Designing a minibinder against a NADAR family protein

A protein surface that mixes aromatic rings with acidic and basic side chains poses a chemical problem: a partner has to cover the greasy parts without stranding charged groups away from water. The largely helical site on this NADAR family protein presented that problem to a 64-residue minibinder.

Target sequence: MVLQFCDDEEEYGCFSNFSLHSFVLDGKIWSTGEHYYQAQKHTDHAYISESIRNVHAPGEAKKMAHHRNPRPDWEEDKDDVMRKVILAKFTQNTDLTDILLSTGSEVLVEDSPTDAYWGCGPDGDGENKLGRILMEVRSVIGLSQYWGPDILFNYYARDF

Starting binder sequence: MKKELRFLERLIKEIKKKYPNVITKEYFKSLDELMELAKKGDIDWLDVLDEMEEIVEELNKKKK

The two are predicted to dock like this:
Amino acid sequence: MVLQFCDDEEEYGCFSNFSLHSFVLDGKIWSTGEHYYQAQKHTDHAYISESIRNVHAPGEAKKMAHHRNPRPDWEEDKDDVMRKVILAKFTQNTDLTDILLSTGSEVLVEDSPTDAYWGCGPDGDGENKLGRILMEVRSVIGLSQYWGPDILFNYYARDF
Amino acid sequence: MKKELRFLERLIKEIKKKYPNVITKEYFKSLDELMELAKKGDIDWLDVLDEMEEIVEELNKKKK
Repeated sequence: MVLQFCDDEEEYGCFSNFSLHSFVLDGKIWSTGEHYYQAQKHTDHAYISESIRNVHAPGEAKKMAHHRNPRPDWEEDKDDVMRKVILAKFTQNTDLTDILLSTGSEVLVEDSPTDAYWGCGPDGDGENKLGRILMEVRSVIGLSQYWGPDILFNYYARDF
Repeated sequence: MKKELRFLERLIKEIKKKYPNVITKEYFKSLDELMELAKKGDIDWLDVLDEMEEIVEELNKKKK
């Protein structure tokens, strides 16, 4: 079964990087996953990445990040950055952990007609990398609940 | 995919080591077969994770 999500959905809007669910990463509080994701494009310029973290809305974080080219190694890192976002968001917000696990084995798809890498794209055949990372983290959390937390701490969080 | 496959190999090895009496030989055979297909590029590494979840679901049914 396929579950499509976007930021304006009632129950599964929380899967969007734009959702208003804060978390701690790198010793700092991040208002949304989008703030962290966009700030990581500019870690080679600390002032810029900190400015992105402090804007009010995730849309403004996205706009600010696009003002400069991302760091040269961004394309190699962006999937792992998204993994960090999703792991932190869905382990630090217990209600979100429950929602994610409640989707069972459903195929999660970001309904994003403009983004063929992270979402379904305009023709529905996009890479859906956000949905794939959500399913990946869902699996790792579920396996960790059975086999113990070592899967999260010793393997997934440290390797990705 | 290389990093993902290294993660899976370490995970499967650790599960075999810690829980040798919980996981049957049939489950290990299935995981080993799927890992070989993933290394060839015939399946996605998420398919291996799905099998591991199915194994956990079957183990939980046996607990009940």

All structures and binding outcomes here were computed, and only experiments could confirm them. Each trial made replacements in the working design, meaning the best binder so far, and was compared with it. Below, residues numbered up to 64 are the binder's, and higher numbers are the target's.

Trial 1 applied p.Phe7Tyr + p.Glu14Lys + p.Asn60Ser, and the model found the variant far less likely to bind. In the binder's first helix, Phe7 had rested against target Tyr155, Tyr156 and Phe160, and Glu14 had hydrogen-bonded to Tyr155. In the third helix, Asn60 had touched target Tyr146. No reliable bound structure emerged, and the effects of the added hydroxyl, reversed charge and shortened side chain could not be separated.

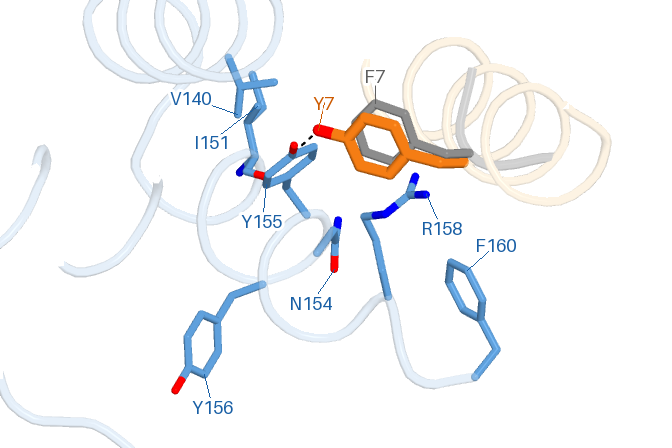
The p.Phe7Tyr replacement near target Tyr155, Tyr156 and Phe160, with the old side chain gray, the new one orange and target residues blue. These views use one predicted model apiece and draw its polar contacts as dashes; a bond that most other predictions lack is treated as absent in the text.

Trial 2, p.Phe7Val + p.Ile15Gly + p.Asp44Asn, also made predicted binding much less likely, with no dependable placement on the target. It removed the Phe7 ring, the Ile15 side chain that lay against target Trp147, and the charge through which loop residue Asp44 formed a salt bridge with target Arg132. Glycine also tends to destabilize helices, so several causes were plausible.

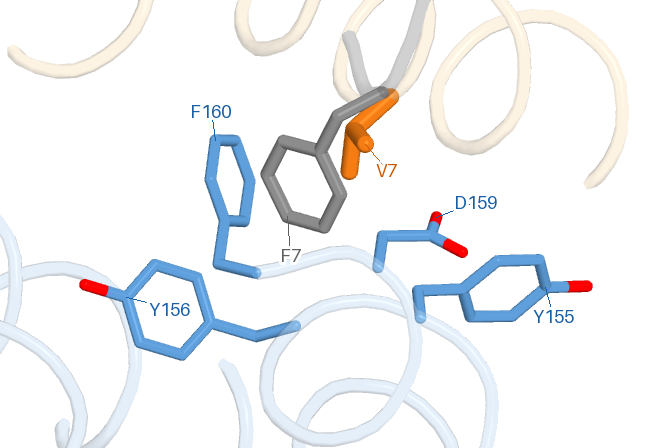
The p.Phe7Val replacement, overlaid on the earlier pose, beside target Tyr155, Tyr156, Asp159 and Phe160.

Trial 3 tested p.Asp44Gln alone. By the model, the variant was far less likely to bind, and its position was uncertain. Glutamine is longer than aspartate and neutral, so it could offer hydrogen bonds to target Arg132 but no salt bridge. This suggested that the charge pair mattered, although aspartate might also have helped shape the binder's loop.

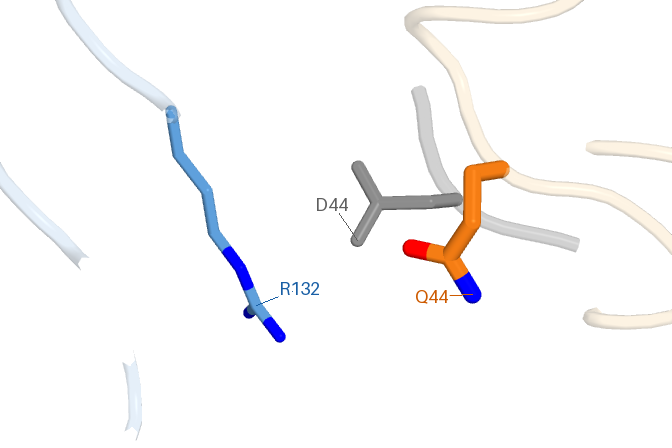
The p.Asp44Gln replacement and target Arg132.

With p.Lys3Gly, trial 4 produced a design less likely to bind in the model. Lys3, near the start of the first helix, had paired with target Asp80 and leaned on Phe160. Glycine only grazed Asp159 and Phe160. Lysine probably suited this spot because its charged tip could meet an acid while its hydrocarbon stem covered a ring.

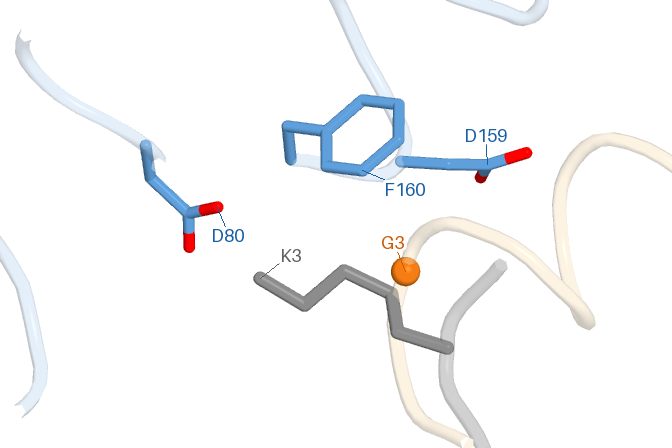
The p.Lys3Gly replacement with target Asp80, Asp159 and Phe160.

Trial 5 combined p.Glu4Ile + p.Asp44Gly + p.Val56Ala, and the computed likelihood of binding fell sharply. Glu4 and Asp44 had formed salt bridges with target Arg83 and Arg132, respectively, while Val56 had nestled against Tyr146 and Trp147. The variant could not be placed reliably. Given trial 3, losing Asp44 might have been enough, so the cost of the other replacements remained unknown.

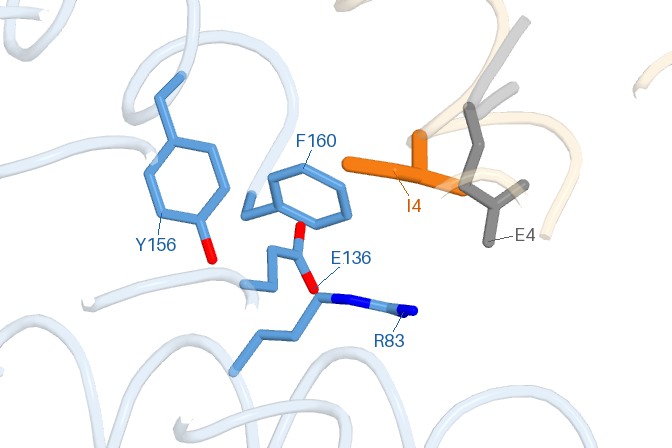
The p.Glu4Ile replacement among target Arg83, Glu136, Tyr156 and Phe160.

In trial 6, p.Leu49Glu left the design far less likely to bind, according to the model. Leu49, in the third helix, had lain against target Glu136 and Ser139. The new contacts were unresolved, but glutamate would plausibly have been repelled by Glu136 and costly to withdraw from water. Having polar neighbors did not mean that this position welcomed an acid.

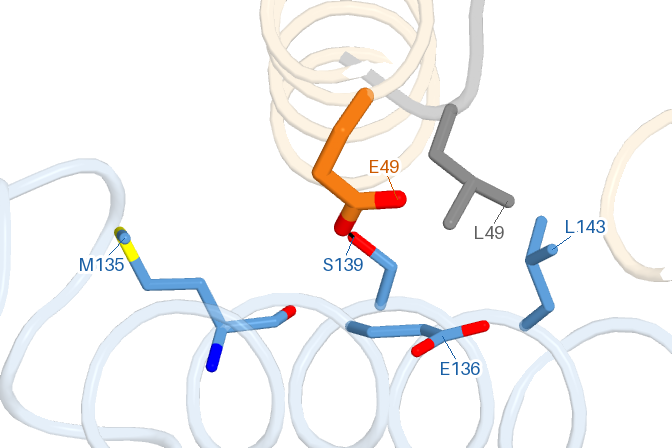
The p.Leu49Glu replacement beside target Met135, Glu136, Ser139 and Leu143.

Trial 7 introduced p.Leu11Met + p.Ile15Lys + p.Lys63Val, for which binding was predicted to be much less likely. Leu11 had contacted target Ile151 and Ile15 had contacted Trp147, whereas Lys63 only brushed Tyr146. Putting a charge into the hydrophobic contact at position 15 was a reasonable suspect, but there was neither a trustworthy complex nor a single replacement to confirm it.

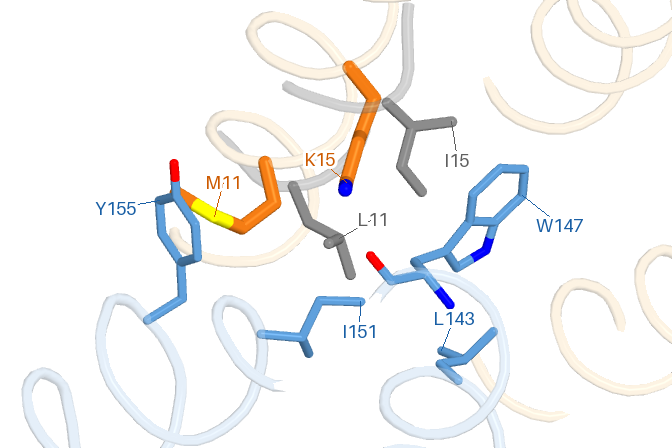
The p.Leu11Met + p.Ile15Lys replacements, superimposed on the earlier pose, with target Leu143, Trp147, Ile151 and Tyr155.

The model rated trial 8, p.Leu11Gln + p.Tyr19Gln + p.Ile23Leu, far less likely to bind and found no convincing arrangement for it. Loop residues Tyr19 and Ile23 had both touched target Trp147, and Tyr19 had hydrogen-bonded to its backbone. Polar glutamines at positions 11 and 19 may have made poor covers for target Ile151 and Trp147. The starting sequence was still the working design.

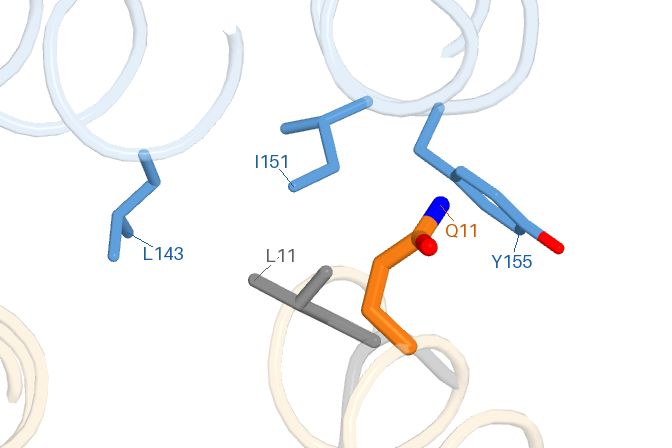
The p.Leu11Gln replacement, laid over the earlier pose, near target Leu143, Ile151 and Tyr155.

Trial 9 made p.Leu37Lys + p.Trp45Tyr + p.Glu57Lys, giving a design more likely to bind, by the model. In the third helix, Trp45 had simply rested on target Glu136. Tyr45 kept that contact and added a hydrogen bond, a natural role for a hydroxyl beside a carboxylate. Lys57 reached target Tyr146, where Glu57 had lacked a lasting partner, and neighboring the new tyrosine, Leu46 gained contact with target Met135. Position 37, in the second helix, made no stable target contact before or after. The new interactions could explain the gain, but no replacement was tested separately. All three entered the working design.

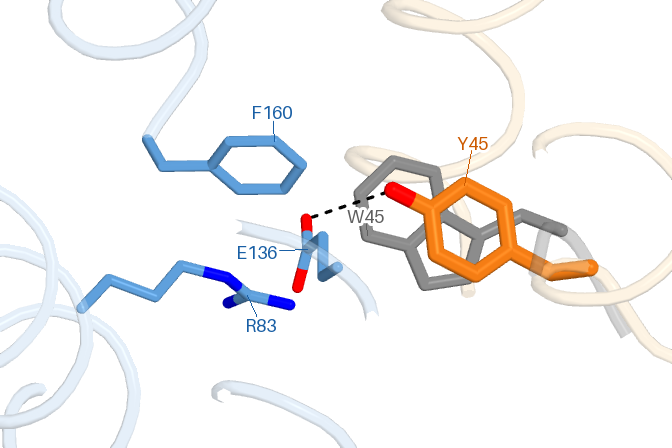
The p.Trp45Tyr replacement with target Arg83, Glu136 and Phe160.

In trial 10, p.Ile43Met made binding more likely in the model. Neither isoleucine nor methionine at this loop position engaged the target consistently, so the contacts did not explain the result. Met43 was carried forward in the working design.

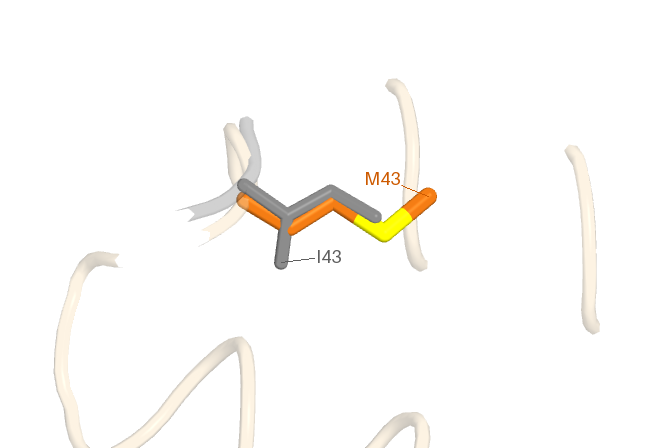
The p.Ile43Met replacement, with no target residue near enough to be drawn.

Trial 11 repeated p.Lys3Gly on the updated working design, and this time the variant was predicted to be far less likely to bind. The salt bridge to target Asp80 and the contact with Phe160 disappeared. Elsewhere, Phe7 parted from target Phe160, Leu11 parted from Ile151, and Asp50 lost its hydrogen bond to Ser139. These wider losses suggested that Lys3 helped seat the binder as a whole.

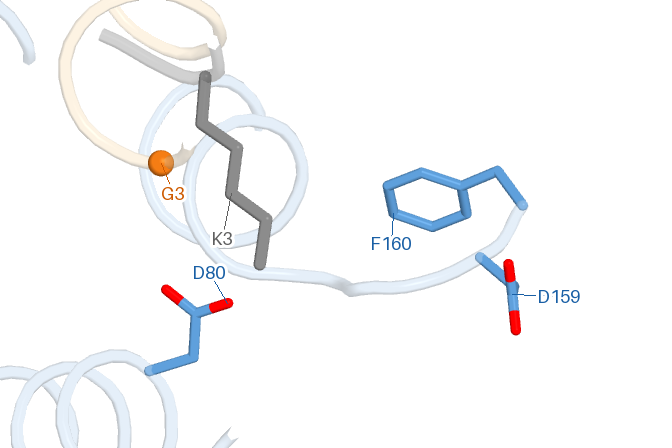
The p.Lys3Gly replacement near target Asp80, Asp159 and Phe160.

After p.Asp42Glu in trial 12, the modelled likelihood of binding was essentially unchanged. This loop residue kept its negative charge and had no persistent target partner at either length, which probably made the replacement easy to tolerate. The working design retained Asp42.

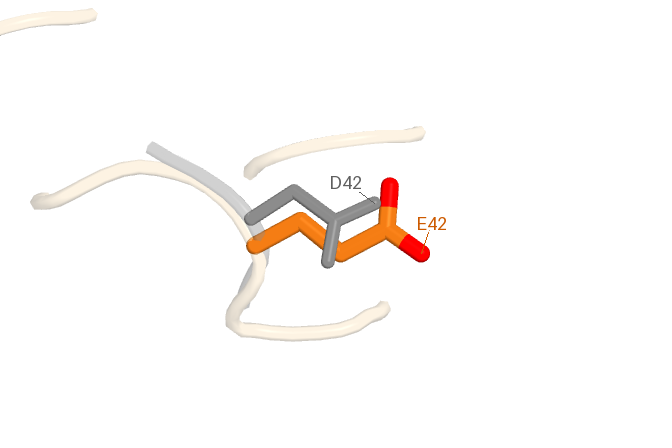
The p.Asp42Glu replacement, with no target residue within drawing range.

Trial 13, p.Lys3Gly + p.Tyr19Trp + p.Met52Val, was far less likely to bind by the model's estimate. Gly3 again lacked the lysine's contacts, and the bond from Asp50 to target Ser139 was again lost. Trp19 still lay against target Trp147 but gave up the tyrosine's hydrogen bond. Position 52 had no regular target contact in either the working design or the variant. Since p.Lys3Gly alone had caused a large drop, the other replacements could not be judged.

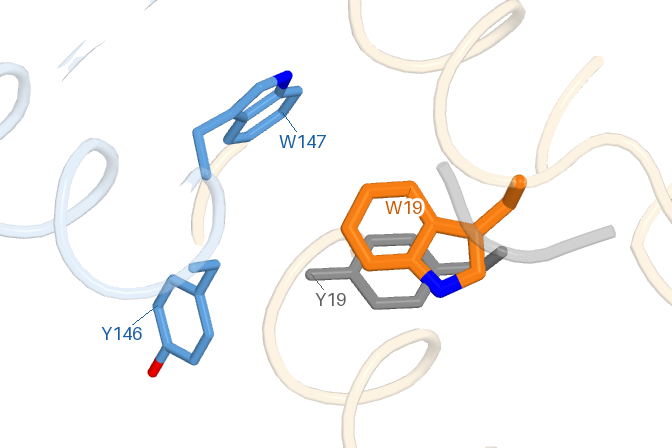
The p.Tyr19Trp replacement beside target Tyr146 and Trp147.

Trial 14 brought together p.Leu11Arg + p.Lys18Arg + p.Asn60Ser, and predicted binding became less likely. Leu11 had fitted against target Leu143 and Ile151, whereas Arg11 formed a salt bridge with Asp159. Arg18 and Ser60 preserved the contacts with target Trp147 and Tyr146, respectively. Along the first helix, however, Glu4 lost touch with target Phe160, Phe7 with Tyr156, and Arg10 with Tyr155. The new charge pair apparently did not repay the lost packing.

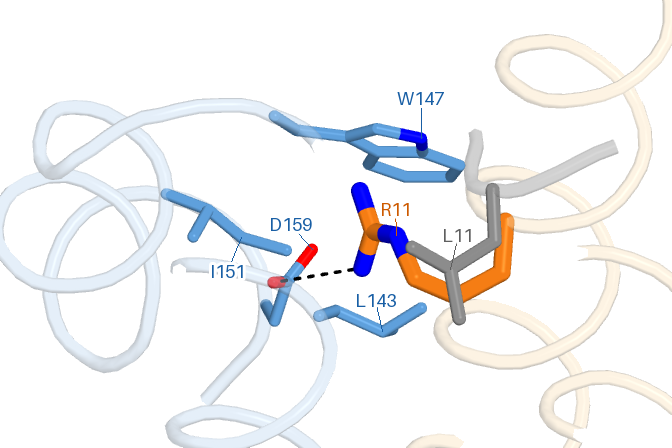
The p.Leu11Arg replacement among target Leu143, Trp147, Ile151 and Asp159.

For trial 15, p.Ile15Tyr + p.Leu46Phe + p.Lys57Asn, the model found binding much less likely. Ile15 had sat against target Trp147, Leu46 against Arg132, Met135 and Glu136, and Lys57 against Tyr146. The larger rings may have crowded close-fitting positions, and asparagine may have fallen short of Tyr146, but no credible bound structure was available to check either idea.

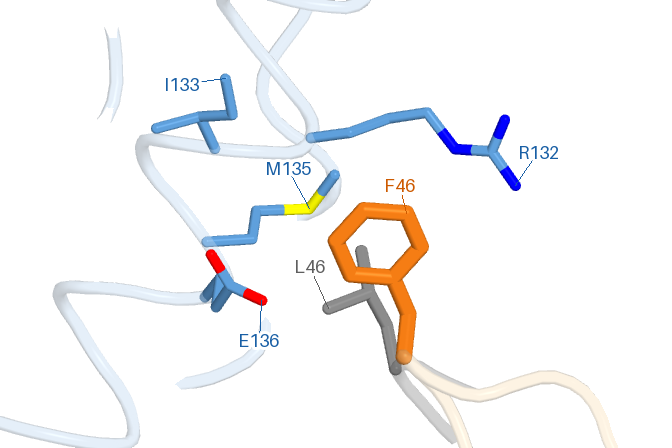
The p.Leu46Phe replacement with target Arg132, Ile133, Met135 and Glu136.

Trial 16 applied p.Met1Ser and left the design about as likely to bind as before, by the model. Neither terminal residue held a contact with the target. Elsewhere, Glu14 took over from Leu11 in touching target Ile151, and Glu4 came near the similarly charged Glu136, with no evident net effect. The replacement was not kept.

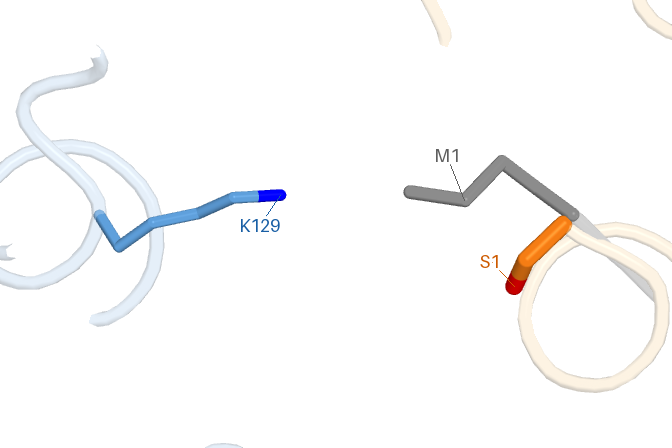
The p.Met1Ser replacement and target Lys129.

The best design overall came from trial 10 and carried p.Leu37Lys + p.Ile43Met + p.Trp45Tyr + p.Glu57Lys. By the model, it was far more likely to bind than the starting design, and its interface was predicted with confidence.

Final binder sequence: MKKELRFLERLIKEIKKKYPNVITKEYFKSLDELMEKAKKGDMDYLDVLDEMEEIVKELNKKKK

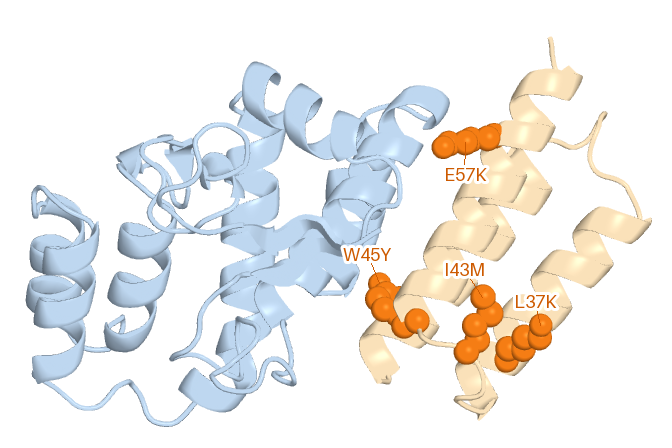
The whole final complex, with the target pale blue, the binder pale orange and side chains that differ from the start as orange spheres.

Taken together, the predictions favored a hydrophobic face with matched charges around it. Binder Phe7 met the target's Tyr155, Tyr156 and Phe160, aliphatic Leu11, Ile15 and Val56 covered the patch around Leu143, Trp147 and Ile151, and Tyr19 both touched and hydrogen-bonded to Trp147. Single replacements gave the clearest support for a long, basic Lys3 opposite target Asp80, an acidic Asp44 opposite Arg132, and a nonpolar Leu49 beside Glu136. The favored interface also paired Glu4 with target Arg83 and Arg10 with Asp159, with hydrogen bonds from Glu14 to Tyr155 and from Asp50 and Glu53 to Ser139. Tyr45 at target Glu136 and Lys57 at Tyr146 were favored as part of a group, and Met43 for reasons the contacts did not reveal.

The predictions disfavored glycine at position 3, a neutral residue at 44 and an acid at 49. More tentatively, because these replacements came in combinations, they argued against polar or charged side chains at 11 and 15 and bulky rings at 15 and 46.